# Engineering an antibody Fv against an HPr domain protein

The target is an HPr domain-containing protein from Eubacteriales: MNAFEFTYSGNTDLKQFLEDVQNCENEVWFETAQGDQLSLKSTLCQFILMSLSEHPESLSGAKVKGVGAHDREILSQYEKTI

The starting binder is an antibody Fv: VH: QVQLQESGPGLVKPSETLSLTCTVSGFSISSYAWHWVRQAPGKGLEWLGVILYNGSTHYNTPFTSRLTISVDTSKNQFSLKLSSVTAADTAVYYCARLGLTEFDHWGQGTLVTVSS VL: EIVLTQSPDFQSVTPKEKVTITCRASQSVNGALHWYQQKPDQSPKLLIKHASQLNSGIPSRFSGSGSGTDFTLTINSLEAEDAATYYCQQYQTLPLTFGQGTKLEIK

Co-folded model of the target and the binder:
Amino acid sequence: MNAFEFTYSGNTDLKQFLEDVQNCENEVWFETAQGDQLSLKSTLCQFILMSLSEHPESLSGAKVKGVGAHDREILSQYEKTI
Amino acid sequence: QVQLQESGPGLVKPSETLSLTCTVSGFSISSYAWHWVRQAPGKGLEWLGVILYNGSTHYNTPFTSRLTISVDTSKNQFSLKLSSVTAADTAVYYCARLGLTEFDHWGQGTLVTVSS
Amino acid sequence: EIVLTQSPDFQSVTPKEKVTITCRASQSVNGALHWYQQKPDQSPKLLIKHASQLNSGIPSRFSGSGSGTDFTLTINSLEAEDAATYYCQQYQTLPLTFGQGTKLEIK
């Protein structure tokens, strides 16, 4: 499977993004600037992210990582750089 | 080094409130999220709830009306209050840190007995 | 609520043998499953993160595998110090839930 990644934008509608992640077939990882990885398909991880997003600067430099063309297409609207 | 230590009364009367404090040393309590977990004698582990970075809480379903988890950043502590206790609430109570998605650090546990 | 059922509940084991413990989820947890070890009168200790990631400081004889509903913890060459109760725990949905535990004792 082909890996893909993109930088998370602070302007992203987090709720919509997490809903779209639920339609993905594979794991979707949220990697902080420190290199820690959260599984975005996990409800616990979604609550962690929503808790942190009240301070948008805390998510600065984070990356979204996944695999597969199907999942990349689902998340394509959230890619801002490439 | 990270250390978590539970403190509070070891004996609580039925119908009263069980109150425990977890004291955190080694780093700031506001940098992490925190859980309470319990284990009845001879039984398995039961998750009680979590307090997240923004102060929001999520409780296990049976405890939503009786459980309060809170943080005191000035004392680097978080606490558990469980109201209207019965003998079924007798257990070893653990505080635990949420590392990322896992309980990576646990307190030593404290036995609370509910008895008249 | 996701129920995790471990097998076996109890096993008497011989040092240096391979031990396999299973955890079955009542619905898919994808890879959102951790394994803990608890020795008598001690706090639980994290062994395996997210189904298969060995936690720092854990001996390489421990490994985890599986996804979806079926997960396995393996101890490749059992040591006497591995006598403990082992728990799986899912974090796919709230409430967080644990398996009922698997107790290993040394023969």
């Amino acid at each position: 499977m082909n890996a893909f990644e993109f930088t998370y934008s602070g302007n992203t509608d987090l709720k919509q993004f997490l809903e779209d992640v639920q339609n993905c077939e594979n794991e979707v990882w949220f990697e902080t600037a420190q290199g820690d990885q959260l599984s975005l398909k996990s409800t616990l991880c979604q609550f962690i992210l929503m808790s942190l997003s009240e301070h948008p600067e805390s998510l600065s430099g984070a990356k979204v990582k996944g695999v597969g063309a199907h999942d990349r297409e689902i998340l394509s609207q959230y890619e801002k750089t490439i | 080094q990270v250390q978590l230590q539970e403190s509070g009364p070891g004996l609580v009367k039925p119908s009263e409130t069980l109150s425990l404090t977890c004291t955190v040393s080694g780093f700031s309590i506001s940098s992490y999220a925190w859980h309470w977990v319990r284990q009845a004698p001879g039984k398995g582990l039961e998750w009680l709830g979590v307090i997240l970075y923004n102060g929001s809480t999520h409780y296990n379903t049976p405890f939503t009306s009786r459980l309060t988890i809170s943080v005191d950043t000035s004392k680097n502590q978080f606490s558990l209050k469980l109201s209207s206790v019965t003998a079924a609430d007798t257990a070893v109570y653990y505080c635990a840190r949420l590392g990322l998605t896992e309980f990576d650090h646990w307190g030593q546990g404290t036995l609370v007995t509910v008895s008249s | 609520e996701i129920v995790l059922t471990q097998s076996p509940d109890f096993q008497s084991v011989t040092p240096k043998e391979k031990v396999t413990i299973t955890c079955r989820a009542s619905q898919s947890v994808n890879g959102a499953l951790h394994w803990y070890q608890q020795k008598p009168d001690q706090s639980p200790k994290l062994l395996i993160k997210h189904a298969s990631q060995l936690n720092s400081g854990i001996p390489s004889r421990f490994s985890g595998s599986g996804s979806g509903t079926d997960f396995t913890l393996t101890i490749n060459s059992l040591e006497a110090e591995d006598a403990a109760t082992y728990y799986c725990q899912q974090y796919q949905t709230l409430p967080l839930t644990f398996g009922q535990g698997t107790k290993l004792e040394i023969k």

Numbering runs sequentially along each chain, not by an antibody scheme. Binder residues carry the prefix VH or VL, and all others belong to the target.

The site centres on a helical stretch presenting L44, C45, F47, I48 and S51, bordered by strand residues D36 to S39 and loop residues E27, K41 and S42. In the starting design, VH CDR-H2 lies against F47 and S51, VH CDR-H3 reaches I48 and the strand, and VL CDR-L3 meets the beginning of the helix. All structures and binding effects described here come from computation rather than experiment.

## 1. VH H58Y and VL L96A

Together, VH H58Y and VL L96A are predicted to diminish binding sharply. Beforehand, VH H58 rests on F47 and VL L96 on L44; afterwards, the Fv cannot be placed reliably. Alanine may leave a cavity beside L44, though the larger tyrosine could also interfere. The starting Fv remains the working design.

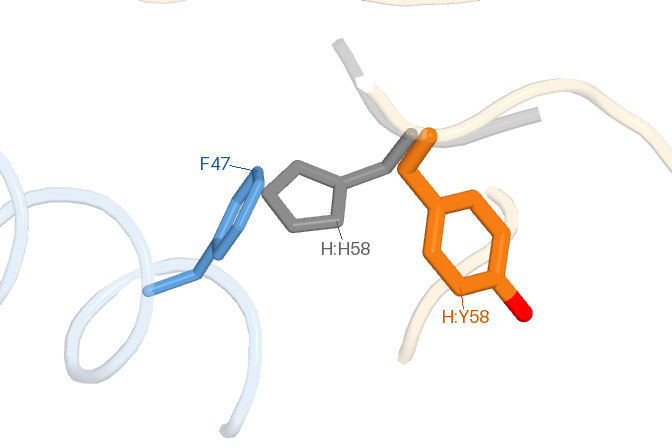
VH H58Y beside F47, with the old side chain in gray, the new one in orange and the target in blue. Only one of the repeated predictions is pictured each time, with dashes for its possible hydrogen bonds; the text goes by what most predictions agree on, which may be fewer bonds.

## 2. VH L98D and VH G99Y

The pair VH L98D and VH G99Y is predicted to boost binding. VH D98 gives up the leucine's packing against I48, but VH Y99 lies against D36 and hydrogen-bonds to it, where glycine had no lasting contact. VH T101 also settles onto L44 and C45, and VL H50 bonds to the Q37 backbone, while VH N54 loses E54. The gains plausibly outweigh the losses, and both mutations enter the working design.

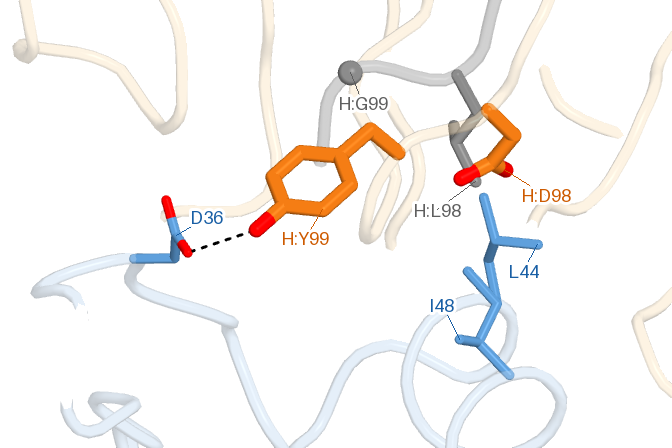
VH L98D and VH G99Y with D36, L44 and I48.

## 3. VH T101S and VL N30D

Combining VH T101S with VL N30D is predicted to boost binding. Lacking threonine's methyl group, VH S101 only grazes L44 and C45, although VL Y91 picks up contact with C45. VL D30 trades the asparagine's contact with E27 for a salt bridge to K41. That charge pairing may help, but neither mutation is tested alone. Both are kept.

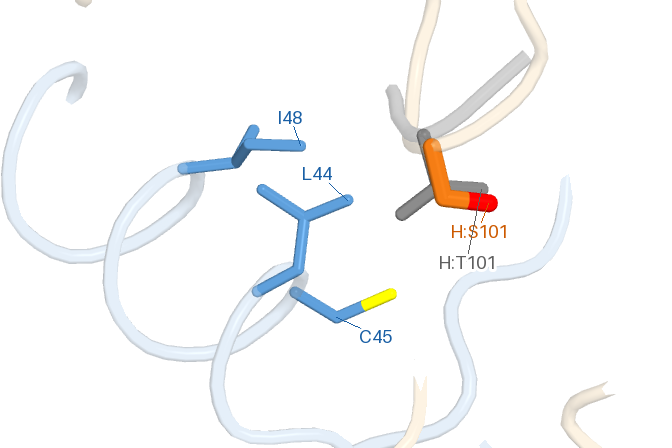
VH T101S near L44, C45 and I48.

## 4. VH N54Y and VL G31R

This candidate carries VH N54Y and VL G31R, which are predicted to diminish binding greatly. In the working design, VH N54 touches S51 and E54, and the VL G31 backbone bonds to E27. The candidate yields no dependable complex, perhaps because one or both bulky replacements crowd the interface. Neither is kept.

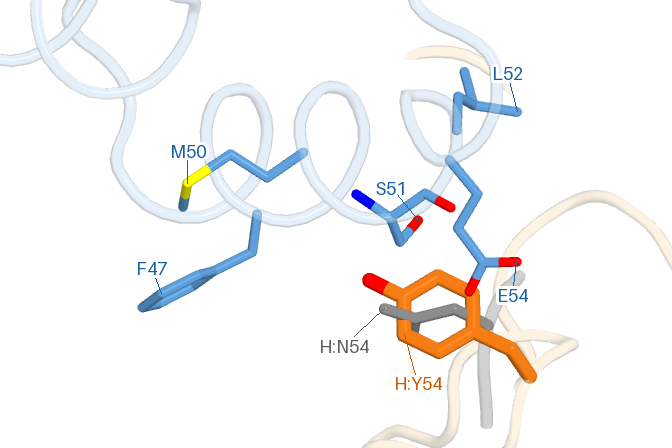
VH N54Y laid onto the earlier design's pose, near target residues F47, S51, L52 and E54.

## 5. VH Y99P and VL Q92K

VH Y99P with VL Q92K is predicted to leave binding about the same. Proline forfeits the bond to D36 and merely brushes I48. VL K92 preserves both backbone hydrogen bonds to T43 and adds contact with K41. New packing by VH H35 against L44, and by VH Y53 and VH L100 against I48, may offset the lost tyrosine. The working design is unchanged.

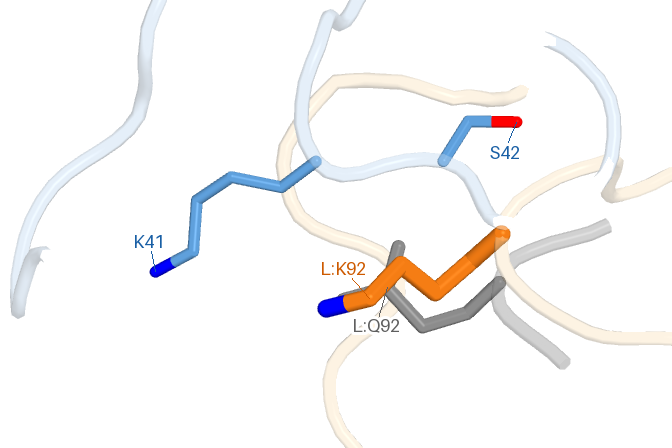
VL Q92K beside K41 and S42.

## 6. VH L100V and VL Y91R

Introducing VH L100V and VL Y91R is predicted to diminish binding severely. VH L100 ordinarily covers D36 and L38, while VL Y91 sits against S42 and C45. No convincing bound arrangement emerges for the candidate. Valine has less reach, and arginine brings charge to a largely nonpolar patch, so either could be responsible. Both are discarded.

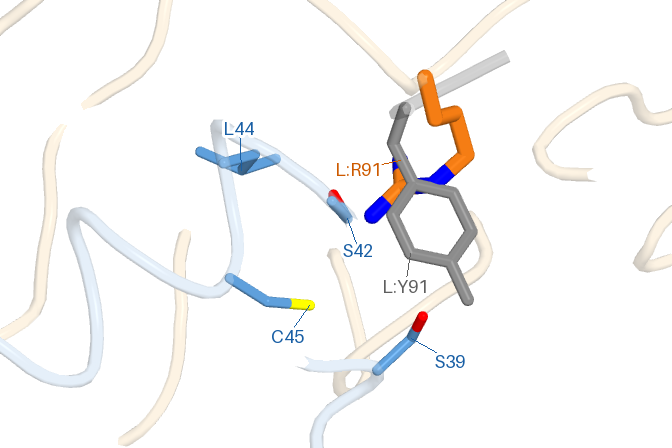
VL Y91R among S39, S42, L44 and C45.

## 7. VH L52R and VL G31S

The mutations VH L52R and VL G31S are predicted to diminish binding greatly. VH L52 had nestled against F47 and S51, and the VL G31 backbone had bonded to E27; the new contacts are too uncertain to describe. Burying a long, charged arginine in place of leucine is a plausible cost. The working design stands.

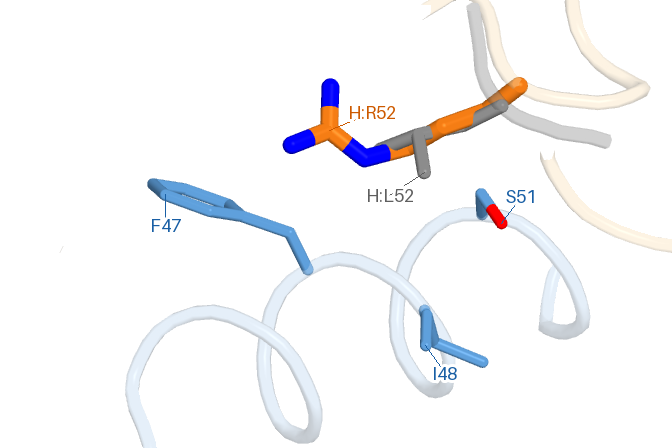
VH L52R overlaid on the earlier design's pose, with F47, I48 and S51.

## 8. VH H58N, VH D98N and VL G31Q

Jointly, VH H58N, VH D98N and VL G31Q are predicted to diminish binding sharply. VH N58 scarcely reaches F47, which the histidine ring had covered, and VL L94 loses F47 too, although VH V50 and VH S56 gain it. VH N98 stays as marginal as the aspartate. VL Q31 leans on W29 but loses the backbone bond to E27. Altered packing around F47 and that missing bond may both contribute, and the candidate is dropped.

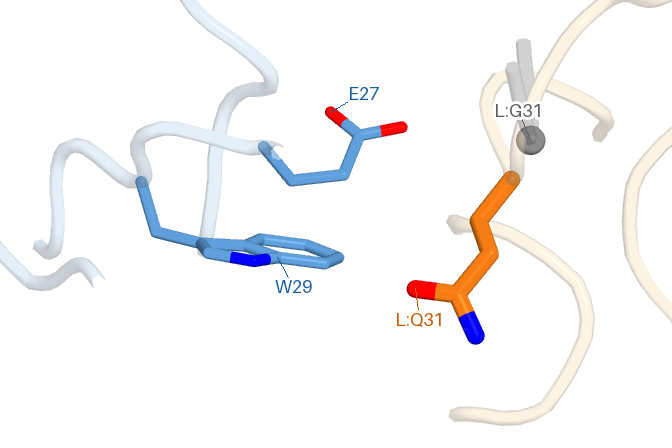
VL G31Q with E27 and W29.

## 9. VH S56N, VH E102Y and VL G31S

The combination of VH S56N, VH E102Y and VL G31S is predicted to boost binding. VL S31 retains the backbone bond to E27 and adds another through its hydroxyl, while VL Q53 gains a bond to Q37. Neither VH position contacts the target steadily before or after, though indirect effects are possible. All three mutations are carried forward. Serine's fit here suggests that VH L52R was the main liability in candidate 7.

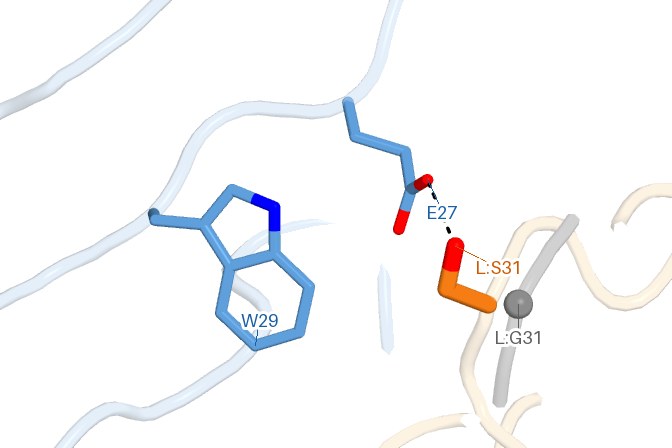
VL G31S with E27 and W29.

## 10. VH Y53F and VL Q92N

Pairing VH Y53F with VL Q92N is predicted to diminish binding. VH F53 still lies against target S51 and L52, and gains a backbone bond to S51. VL N92 keeps its bond to the T43 backbone but loses the one from its own backbone to the T43 side chain. That loss may matter, as may the missing tyrosine hydroxyl. Neither mutation is adopted.

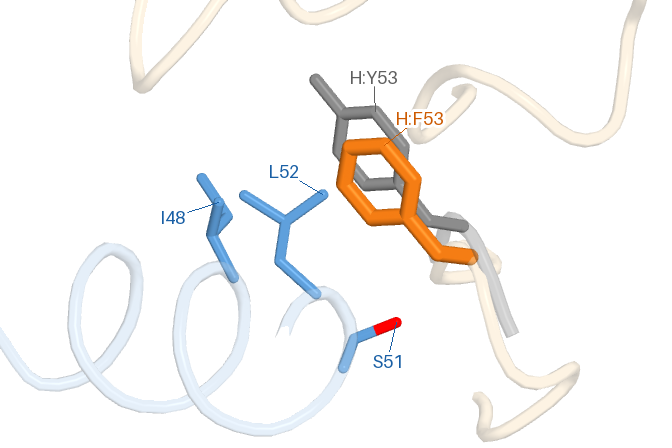
VH Y53F beside target residues I48, S51 and L52.

## 11. VH Y53L, VL D30G and VL Y91F

Here VH Y53L, VL D30G and VL Y91F are predicted to diminish binding. VH L53 and VL F91 keep the tyrosines' partners, and the latter adds L44. In the working design, VL D30 now sits against the like-charged E27 rather than pairing with K41. Glycine nearly abolishes that contact, while VL S31 loses its side-chain bond to E27 and VH L52 loses S51. These losses may outweigh any relief from repulsion, and the candidate is set aside.

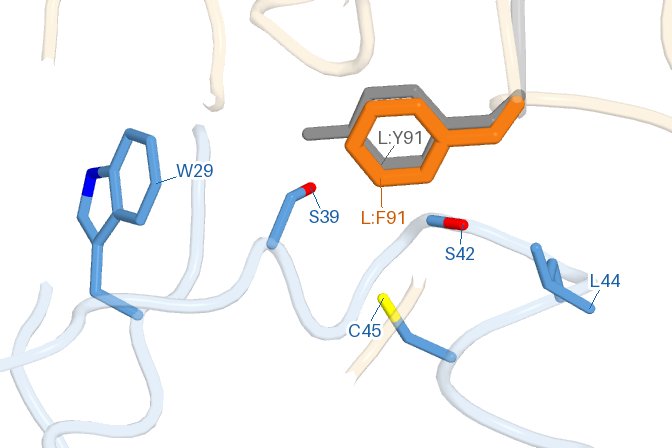
VL Y91F among W29, S39, S42, L44 and C45.

## 12. VH L100V, VL D30E and VL Y91F

Taken together, VH L100V, VL D30E and VL Y91F are predicted to diminish binding greatly. VH V100 still meets D36 and L38, and VL F91 still meets S42 and C45. VL E30 remains close to E27 and even forms a salt bridge with K41. The contacts do not explain so large a decline. The working design is retained.

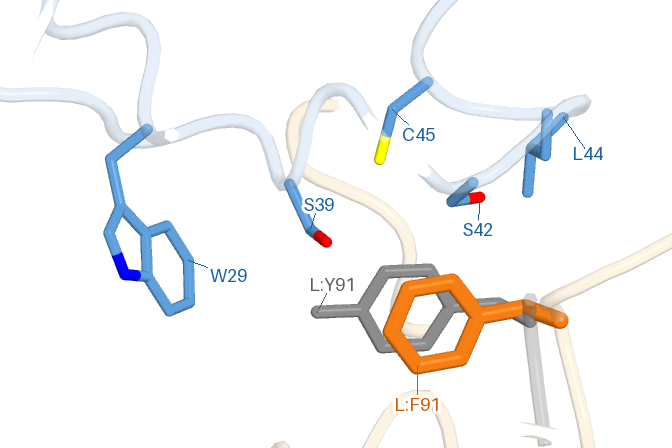
VL Y91F with S42, L44, C45 and nearby target residues.

## 13. VH N54Y and VL Y91N

VH N54Y and VL Y91N are predicted to diminish binding severely. The original residues contact S51 and the S42–C45 patch, respectively, but the candidate has no trustworthy docking geometry. VH N54Y also features in candidate 4, which casts suspicion on it, although removing the VL Y91 ring could be just as costly. Both are rejected.

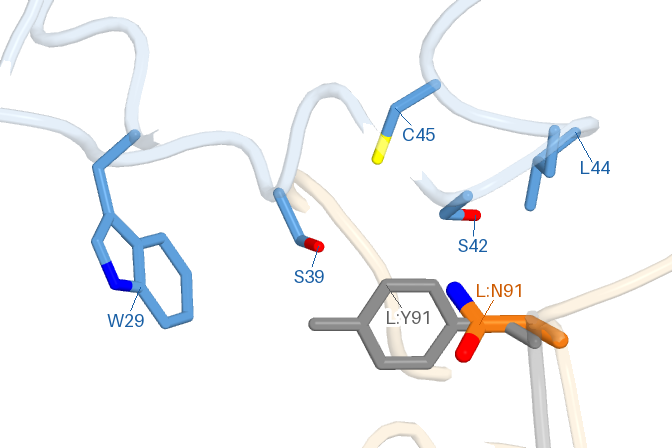
VL Y91N among W29, S39, S42, L44 and C45.

## 14. VH S101G and VL D30N

Applying VH S101G and VL D30N is predicted to diminish binding. VH G101, like the serine, only skims L44, C45 and I48. VL N30 makes glancing contact with E27 and K41, and VL S31 again loses its side-chain bond to E27. As in candidate 11, replacing the aspartate may unsettle its neighbour. The working design stays as it is.

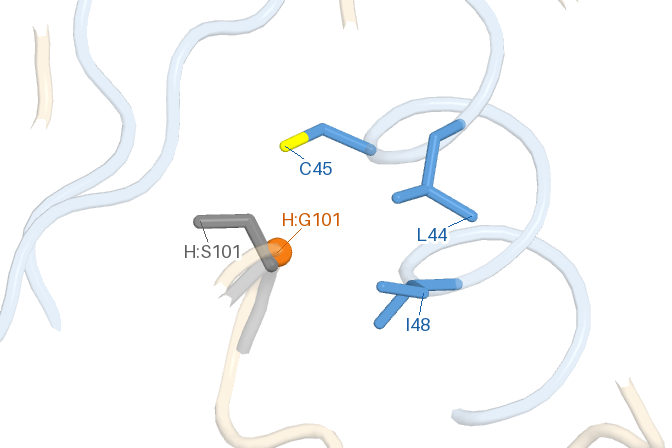
VH S101G near L44, C45 and I48.

## 15. VH L100N and VL Q92A

This candidate's mutations, VH L100N and VL Q92A, are predicted to diminish binding sharply. VH N100 keeps contact with D36 and L38 and adds a hydrogen bond to D36, while VL A92 loses the backbone bond to the T43 side chain. The bond from VL Q53 to Q37 also disappears. A new hydrogen bond may not repay the cost of burying a polar amide against L38. Neither mutation is retained.

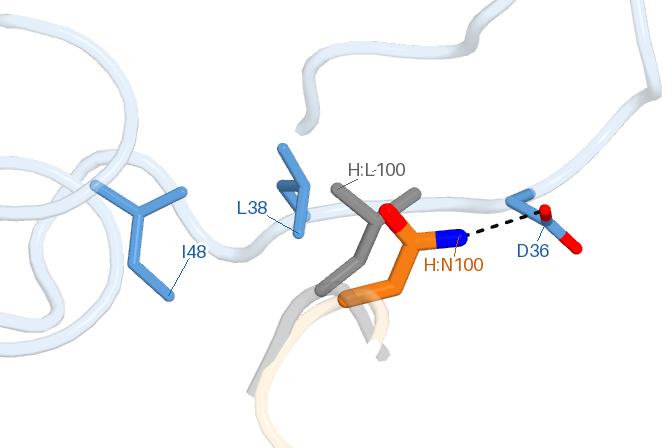
VH L100N with D36, L38 and I48.

## 16. VH D98Q, VL S31G and VL Q92N

As a set, VH D98Q, VL S31G and VL Q92N are predicted to diminish binding greatly. With no reliable model of the complex, the explanation rests on the old contacts. VH D98 has little contact with L44 and I48 to lose, but VL S31G removes the hydroxyl that bonds to E27, and VL Q92N may weaken the link to T43, as in candidate 10. All three are discarded.

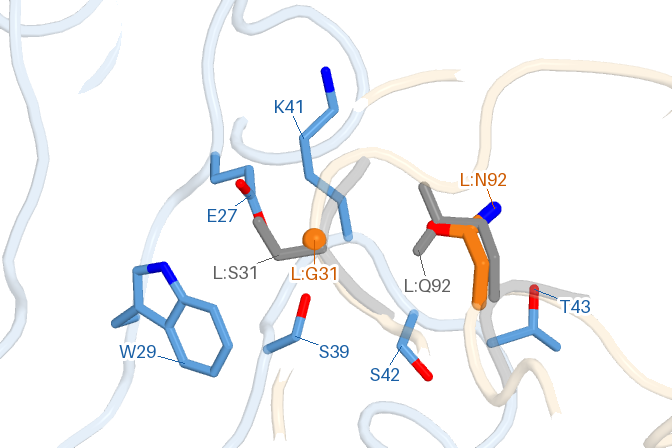
VL Q92N and VL S31G laid onto the earlier design's pose, near E27, W29, K41 and T43.

## 17. VH L100H and VL Q92L

VH L100H combined with VL Q92L is predicted to diminish binding severely. Histidine still touches D36 and L38, and VL L92 holds both backbone bonds to T43 while adding contact with K41. These contacts offer no clear cause, though a polar ring may suit L38 less well than leucine does. The candidate is not adopted.

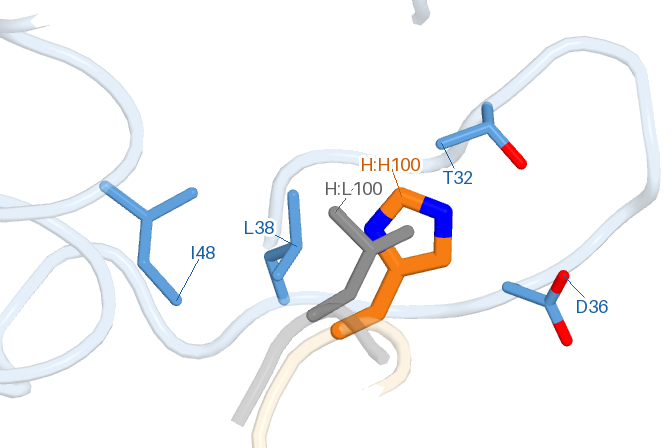
VH L100H with T32, D36, L38 and I48.

## The final design and what the target wants

The best design overall is candidate 9: VH: QVQLQESGPGLVKPSETLSLTCTVSGFSISSYAWHWVRQAPGKGLEWLGVILYNGNTHYNTPFTSRLTISVDTSKNQFSLKLSSVTAADTAVYYCARDYLSYFDHWGQGTLVTVSS VL: EIVLTQSPDFQSVTPKEKVTITCRASQSVDSALHWYQQKPDQSPKLLIKHASQLNSGIPSRFSGSGSGTDFTLTINSLEAEDAATYYCQQYQTLPLTFGQGTKLEIK

It carries VH S56N, VH L98D, VH G99Y, VH T101S, VH E102Y, VL N30D and VL G31S. Together they are predicted to boost binding greatly over the start, and the interface is modelled with confidence.

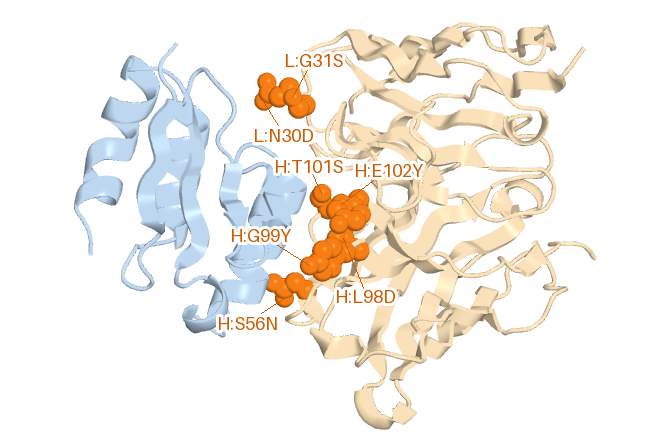
The final complex, with the target pale blue, the binder pale orange and the side chains that differ from the start as orange spheres.

The predictions favor nonpolar and aromatic cover for the target helix: VH L52, VH H58 and VL L94 around F47, VL L96 on L44, VL Y91 on S42 and C45, and VH Y53 with a compact VH N54 at S51. Over D36 and L38, they favor leucine at VH 100.

Around this core, they favor well-placed hydrogen bonds, from the VL Q92 backbone to T43, from a small hydroxyl side chain at VL 31 to E27, and from VL Q53 to Q37. VH Y99 adds a bond to D36 but appears replaceable. Aspartate is favored at VL 30 despite the nearby E27, and VH 98 and VH 101 accept short polar residues.

The changes to avoid are arginine at VH 52, bulk at VH 54 or VL 31, and replacement of VH H58, VH L100, VL Y91 or VL L96. Because every candidate combines mutations, each of these preferences is an inference about predicted binding rather than an isolated effect.